# Redesigning a minibinder against an anti-sigma F factor antagonist

The surface this binder covered was mostly helical, a patch of hydrophobic side chains and serines bordered by charged residues. It belonged to the anti-sigma F factor antagonist from Thermoanaerobacteraceae.

Target sequence: MGAKFSKKDSTLVVKIEGELDHHEAERVKRAIDEEYEKKSCKNMIFELKNLTFMDSSGIGVIIGRYKKVKNNGGKVAIVNANQHLKKVIEVSGLLRIIKCYNSLEEAIKDM

The binder was a 74-residue miniprotein that laid two helices across that surface.

Starting sequence: NNLTKEEQDEIDEKLFARVFKPLEKIMNRILKRARKRFGSGAGGKRRVQKTRKILERIVRKPMEKLLDKILARQ

A script chose the changes, and each round applied them to the working design, the best binder up to that point. Every structure and every verdict on binding here came from computation, not from measurement.

Round 1. Aspartate 9, in the binder's first helix, was changed to asparagine. It had formed a salt bridge with target Lys67. With asparagine installed, the design was predicted to be an equivalent binder, and Asp9 stayed. Asn9 still rested against that lysine and hydrogen-bonded to it, suggesting that a neutral polar partner could serve here.

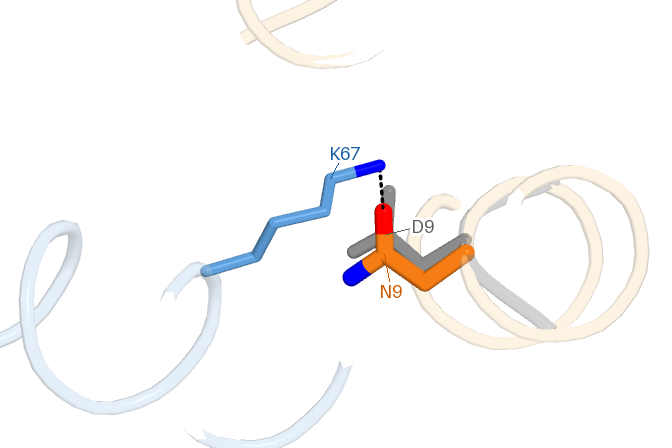
Aspartate 9 to asparagine beside target Lys67, with the old side chain gray, the new one orange and the target blue. Here and below, any dashes link polar atoms that lie close in one sampled model; only those that persist from model to model count as bonds in the text.

Round 2. Lysine 21, a first-helix residue that only grazed target Ser56, became isoleucine. The change was flagged for a large predicted loss of affinity and dropped. Ile21 pressed against the serine, and binder Ala17 lost its backbone hydrogen bond to it. The branched side chain may have disturbed a close fit.

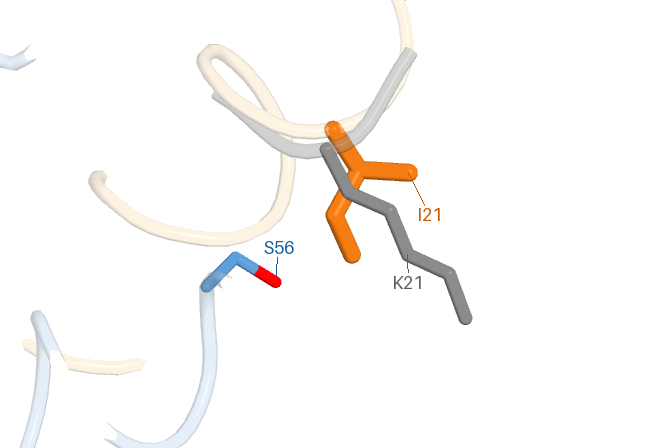
Lysine 21 to isoleucine, beside target Ser56.

Round 3. Glutamate 13 went to tyrosine. From the first helix, it had made salt bridges with target Lys29 and Arg65 and touched Gly60. Predicted affinity moved downward, so the glutamate remained. Tyr13 lay against target Ile63, Gly64 and Lys67 and hydrogen-bonded to the Gly64 backbone. Despite those contacts, the ring was possibly too bulky so near the target helix.

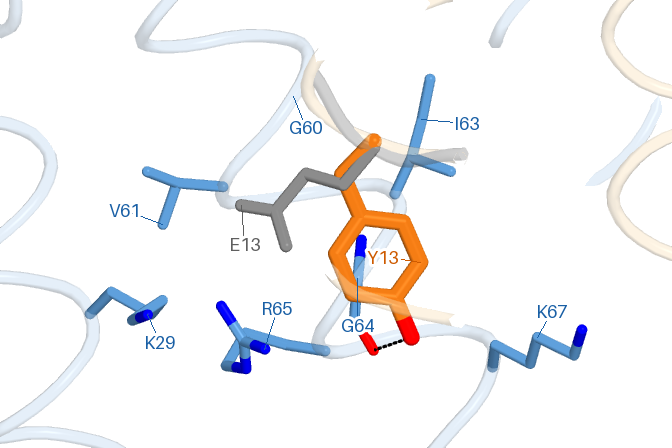
Glutamate 13 to tyrosine, among target Lys29, Gly60, Ile63, Gly64, Arg65 and Lys67.

Round 4. Alanine 17, which sat against target Ser56 and hydrogen-bonded to it through the backbone, became asparagine. The variant was modelled as the weaker binder and set aside. Asn17 still touched the serine, but the hydrogen bond was gone, perhaps because a larger side chain held the backbone away.

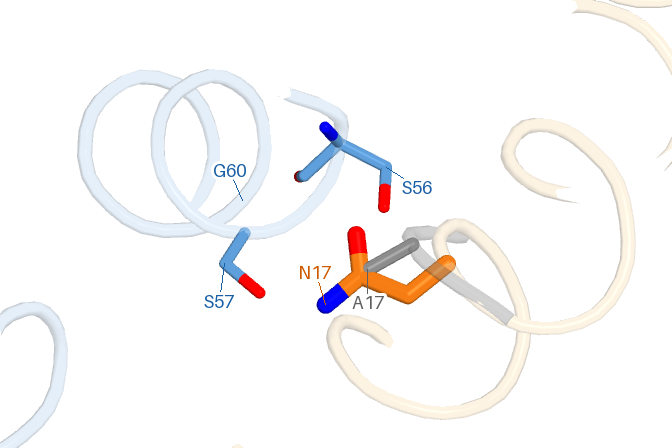
Alanine 17 to asparagine, near target Ser56, Ser57 and Gly60.

Round 5. Glutamate 13, the partner of target Lys29 and Arg65, was changed to alanine. In the computed complex, this variant bound more favorably than the working design and replaced it. Ala13 touched target Ile63, while binder Glu6 gained a salt bridge to target Lys68, though it also neared the like-charged Asp33. Binder Asp9 added a hydrogen bond to target Asn71. A small side chain probably let the helix settle better.

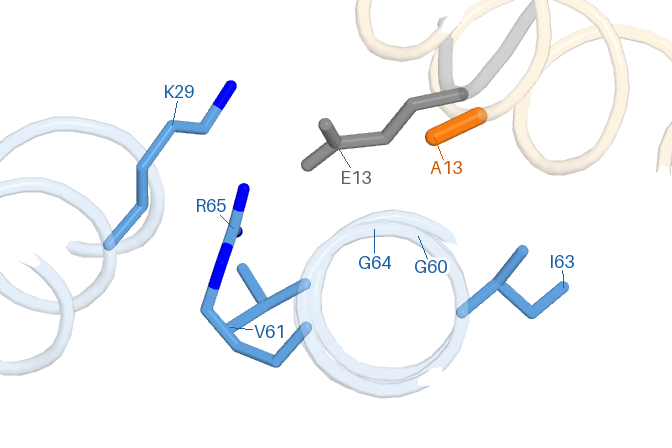
Glutamate 13 to alanine, with target Lys29, Gly60, Ile63 and Arg65.

Round 6. In the second helix, isoleucine 70 became valine. Its backbone had hydrogen-bonded to target Lys67. With valine in place, the design was predicted to be an inferior binder, and Ile70 stayed. Val70 kept the bond and rested against the lysine, so its contacts did not explain the loss.

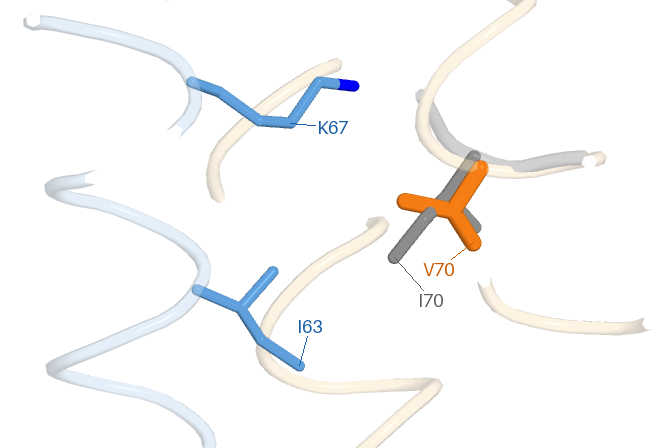
Isoleucine 70 to valine, beside target Ile63 and Lys67.

Round 7. Glutamate 10 went to phenylalanine. In the working design, this first-helix residue bridged to both target Lys29 and Arg65. The prediction flagged a steep loss of affinity, and the change was discarded. No reliable bound arrangement emerged, plausibly because an uncharged ring could not pair with two positive side chains.

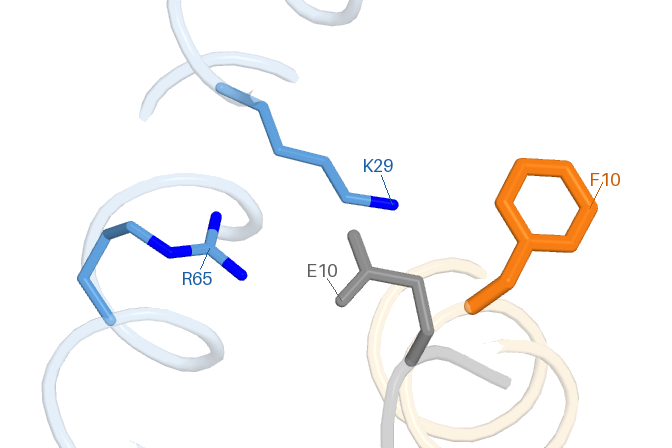
Glutamate 10 to phenylalanine, with target Lys29 and Arg65.

Round 8. Three changes came together: aspartate 9 to glutamine, glutamate 10 to tyrosine and lysine 21 to threonine. The first site had engaged target Lys67 and Asn71, the second Lys29 and Arg65, and the third had brushed Ser56. Expected affinity fell sharply, and none was kept. The binder could not be placed with confidence. Losing the Glu10 salt bridges was a likely contributor, but the effects could not be separated.

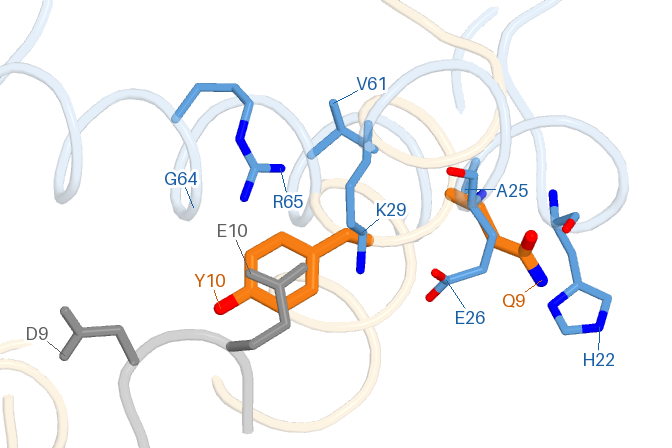
Glutamate 10 to tyrosine and aspartate 9 to glutamine, overlaid on the earlier pose near target Glu26, Lys29 and Arg65.

Round 9. Alanine 13, in contact with target Ile63, became lysine. Built from the working design, this variant was computed to be much the weaker binder and was rejected. Its position on the target was uncertain. A long, positive side chain probably suited neither the tight space nor nearby target Lys29 and Arg65.

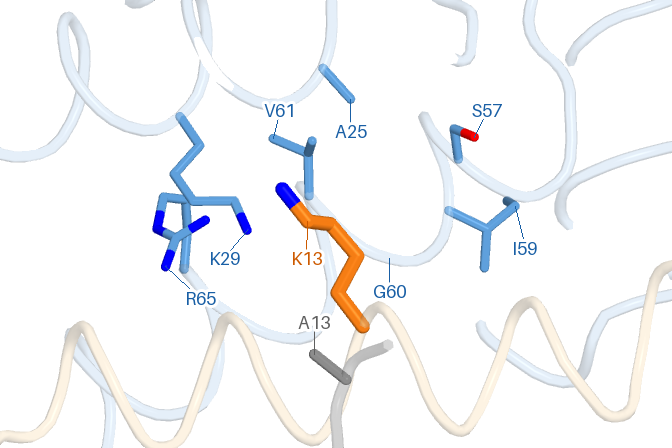
Alanine 13 to lysine, overlaid on the earlier pose near target Lys29, Gly60 and Arg65.

Round 10. This round changed glutamate 10 to aspartate, lysine 14 to arginine and glutamate 56 to lysine. Glu10 had paired with target Lys29 and Arg65, Lys14 had sat near target Lys29, and second-helix Glu56 had touched target Val91. The modelled variant bound less favorably and was dropped. All those contacts survived, and Lys56 added a salt bridge to target Glu90, leaving no clear cause.

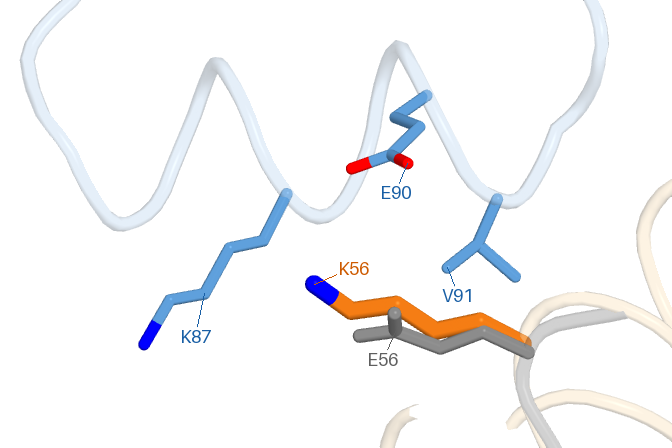
Glutamate 56 to lysine, near target Lys87, Glu90 and Val91.

Round 11. Leucine 71, near the end of the second helix, became methionine. It had lain against target Tyr66, Lys67 and Ile97. With methionine installed, the variant was predicted to be a superior binder and became the working design. Met71 touched the same three residues, so any advantage may have come from a flexible chain fitting them more comfortably.

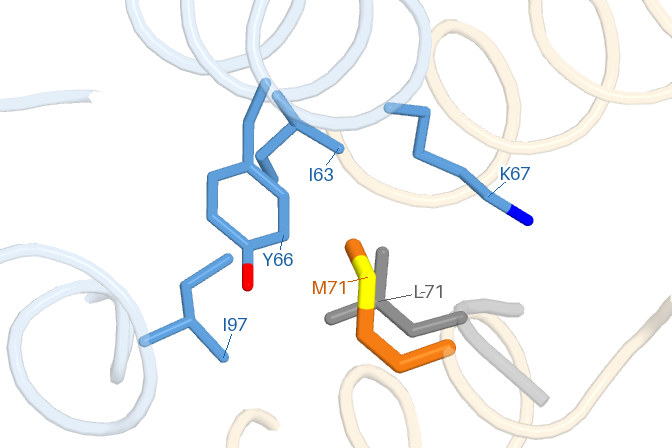
Leucine 71 to methionine, among target Ile63, Tyr66, Lys67 and Ile97.

Round 12. Phenylalanine 20 went to threonine. Its ring had reached from the first helix to target Ser56, Ile59, Val91 and Ser92. A large loss of affinity was flagged in the prediction, so Phe20 stayed. Thr20 only skimmed the target's Ser56, and binder Met27 lost contact with target Val91. New hydrogen bonds from binder Glu24 to target Ser56 apparently could not replace the ring's hydrophobic packing.

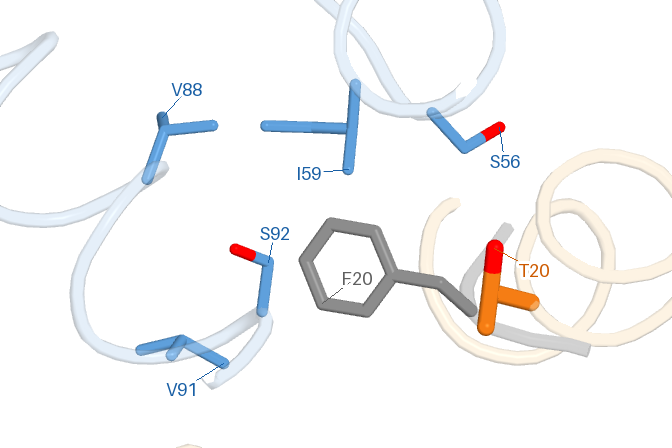
Phenylalanine 20 to threonine, among target Ser56, Ile59, Val88, Val91 and Ser92.

Round 13. The first helix took three changes: lysine 21 to glycine, proline 22 to arginine and isoleucine 30 to glutamine. Lys21 had grazed target Ser56, and the others had no lasting target contact. Computed affinity moved upward, and all three were carried forward. The new residues added no contacts themselves, but binder Phe20, Met63 and Leu67 gained target Val88, Ser92 and Leu94, respectively, while binder Ala13 and Ala17 lost some packing. Removing a proline may have relaxed the helix, though no change was tested alone.

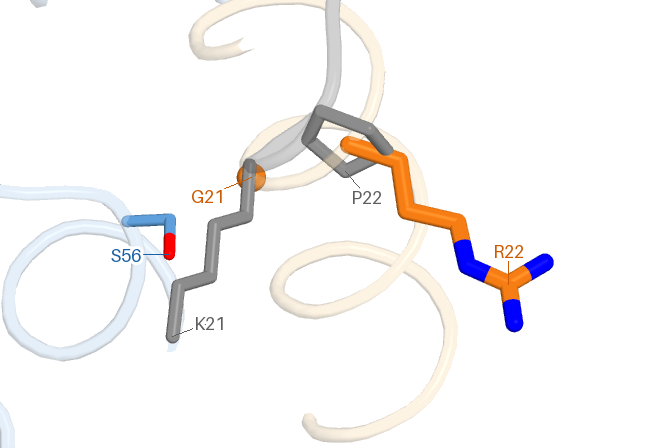
Lysine 21 to glycine and proline 22 to arginine, with target Ser56.

Round 14. Leucine 67, a second-helix residue nestled among target Ile63, Leu94 and Ile97, became aspartate. The variant was predicted to be by far the weaker binder and was discarded. It had no dependable bound structure, probably because burying a charge among hydrophobic side chains is costly.

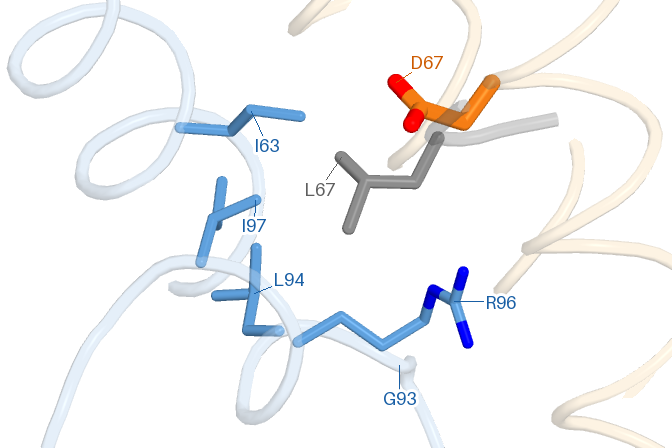
Leucine 67 to aspartate, overlaid on the earlier pose near target Ile63, Leu94 and Ile97.

Round 15. Aspartate 9 went to asparagine, glutamate 24 to glutamine and methionine 71 to leucine. On the target, the first had engaged Lys67 and Asn71, the second had brushed Ser56 and Val88, and the third had touched Ile63, Tyr66, Lys67 and Ile97. In the model, the variant bound about as favorably as the working design, which stayed. Asn9 hydrogen-bonded to target Lys67, Gln24 remained peripheral, and Leu71 retained only target Tyr66 and Ile97. Methionine's earlier advantage may have depended on context or been offset here.

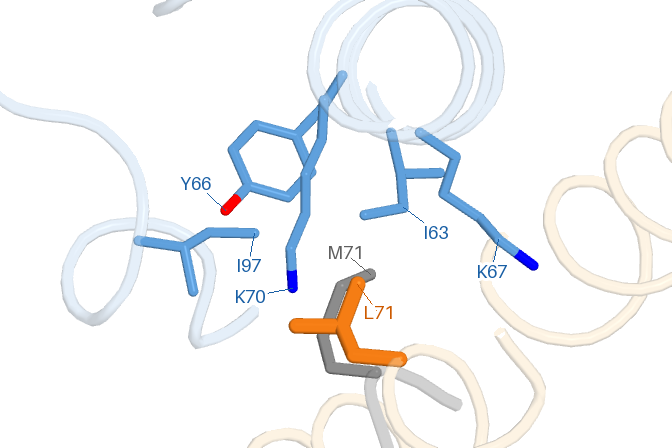
Methionine 71 to leucine, among target Ile63, Tyr66, Lys67 and Ile97.

Round 16. Aspartate 68, which formed a salt bridge from the second helix to target Arg96, became glutamate. With this change, the design was expected to be an equivalent binder, and Asp68 was retained. Glu68 made the same bridge, suggesting that the flexible arginine could accommodate either length.

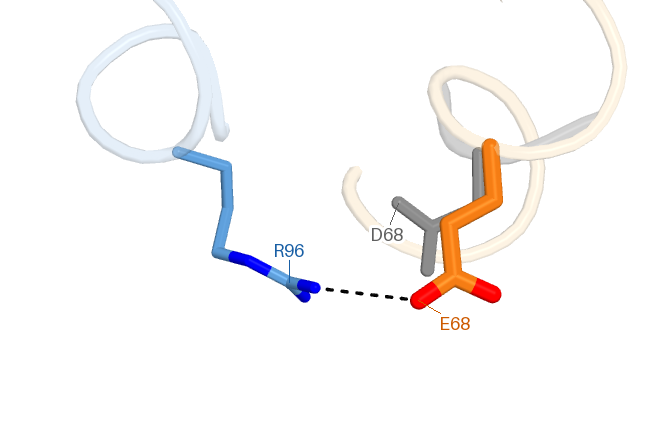
Aspartate 68 to glutamate, beside target Arg96.

Round 17. Glutamate 10 went to leucine. It had paired with target Lys29 and Arg65 while lying near the like-charged Asp33. The change drew a flag for a large predicted affinity loss and was dropped. Leu10 hardly reached the lysine and made neither bridge. As with phenylalanine, the missing negative charge was the likely reason.

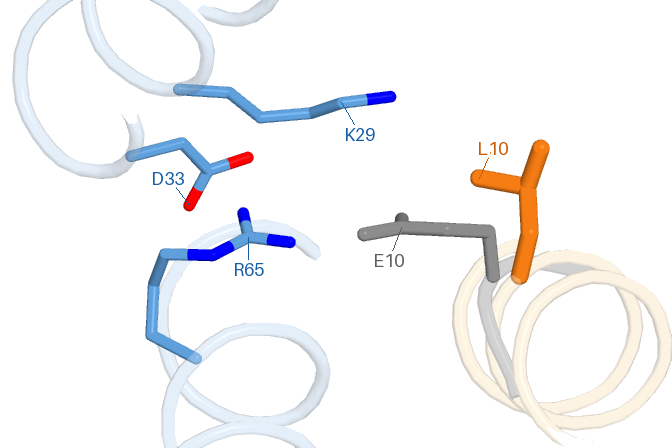
Glutamate 10 to leucine, near target Lys29, Asp33 and Arg65.

The best design overall came from round 13 and carried Ala13, Gly21, Arg22, Gln30 and Met71. It was predicted to bind far better than the starting design, with a confidently modelled interface.

Final sequence: NNLTKEEQDEIDAKLFARVFGRLEKIMNRQLKRARKRFGSGAGGKRRVQKTRKILERIVRKPMEKLLDKIMARQ

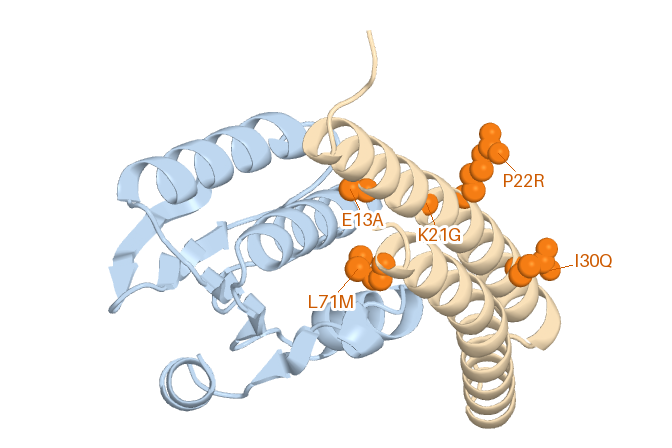
The final complex, with the target pale blue, the binder pale orange and side chains that differ from the start as orange spheres.

The predictions favored a hydrophobic center with acidic residues at its edges. Binder Phe20 supplied a large ring against target Ile59, Val88 and Val91, while binder Leu67 and Met71 covered the area around target Ile63 and Ile97. Binder position 10 called for an acid facing target Lys29 and Arg65. Other binder positions were more forgiving, with aspartate or asparagine serving at 9 and either acid at 68.

Where the first helix ran close to the target, the predictions favored alanine at binder positions 13 and 17. They argued against bulky or positive residues at 13, isoleucine at 21 and valine at 70, and strongly against a hydrophobic residue at 10, a small polar one at 20 or an acid at 67.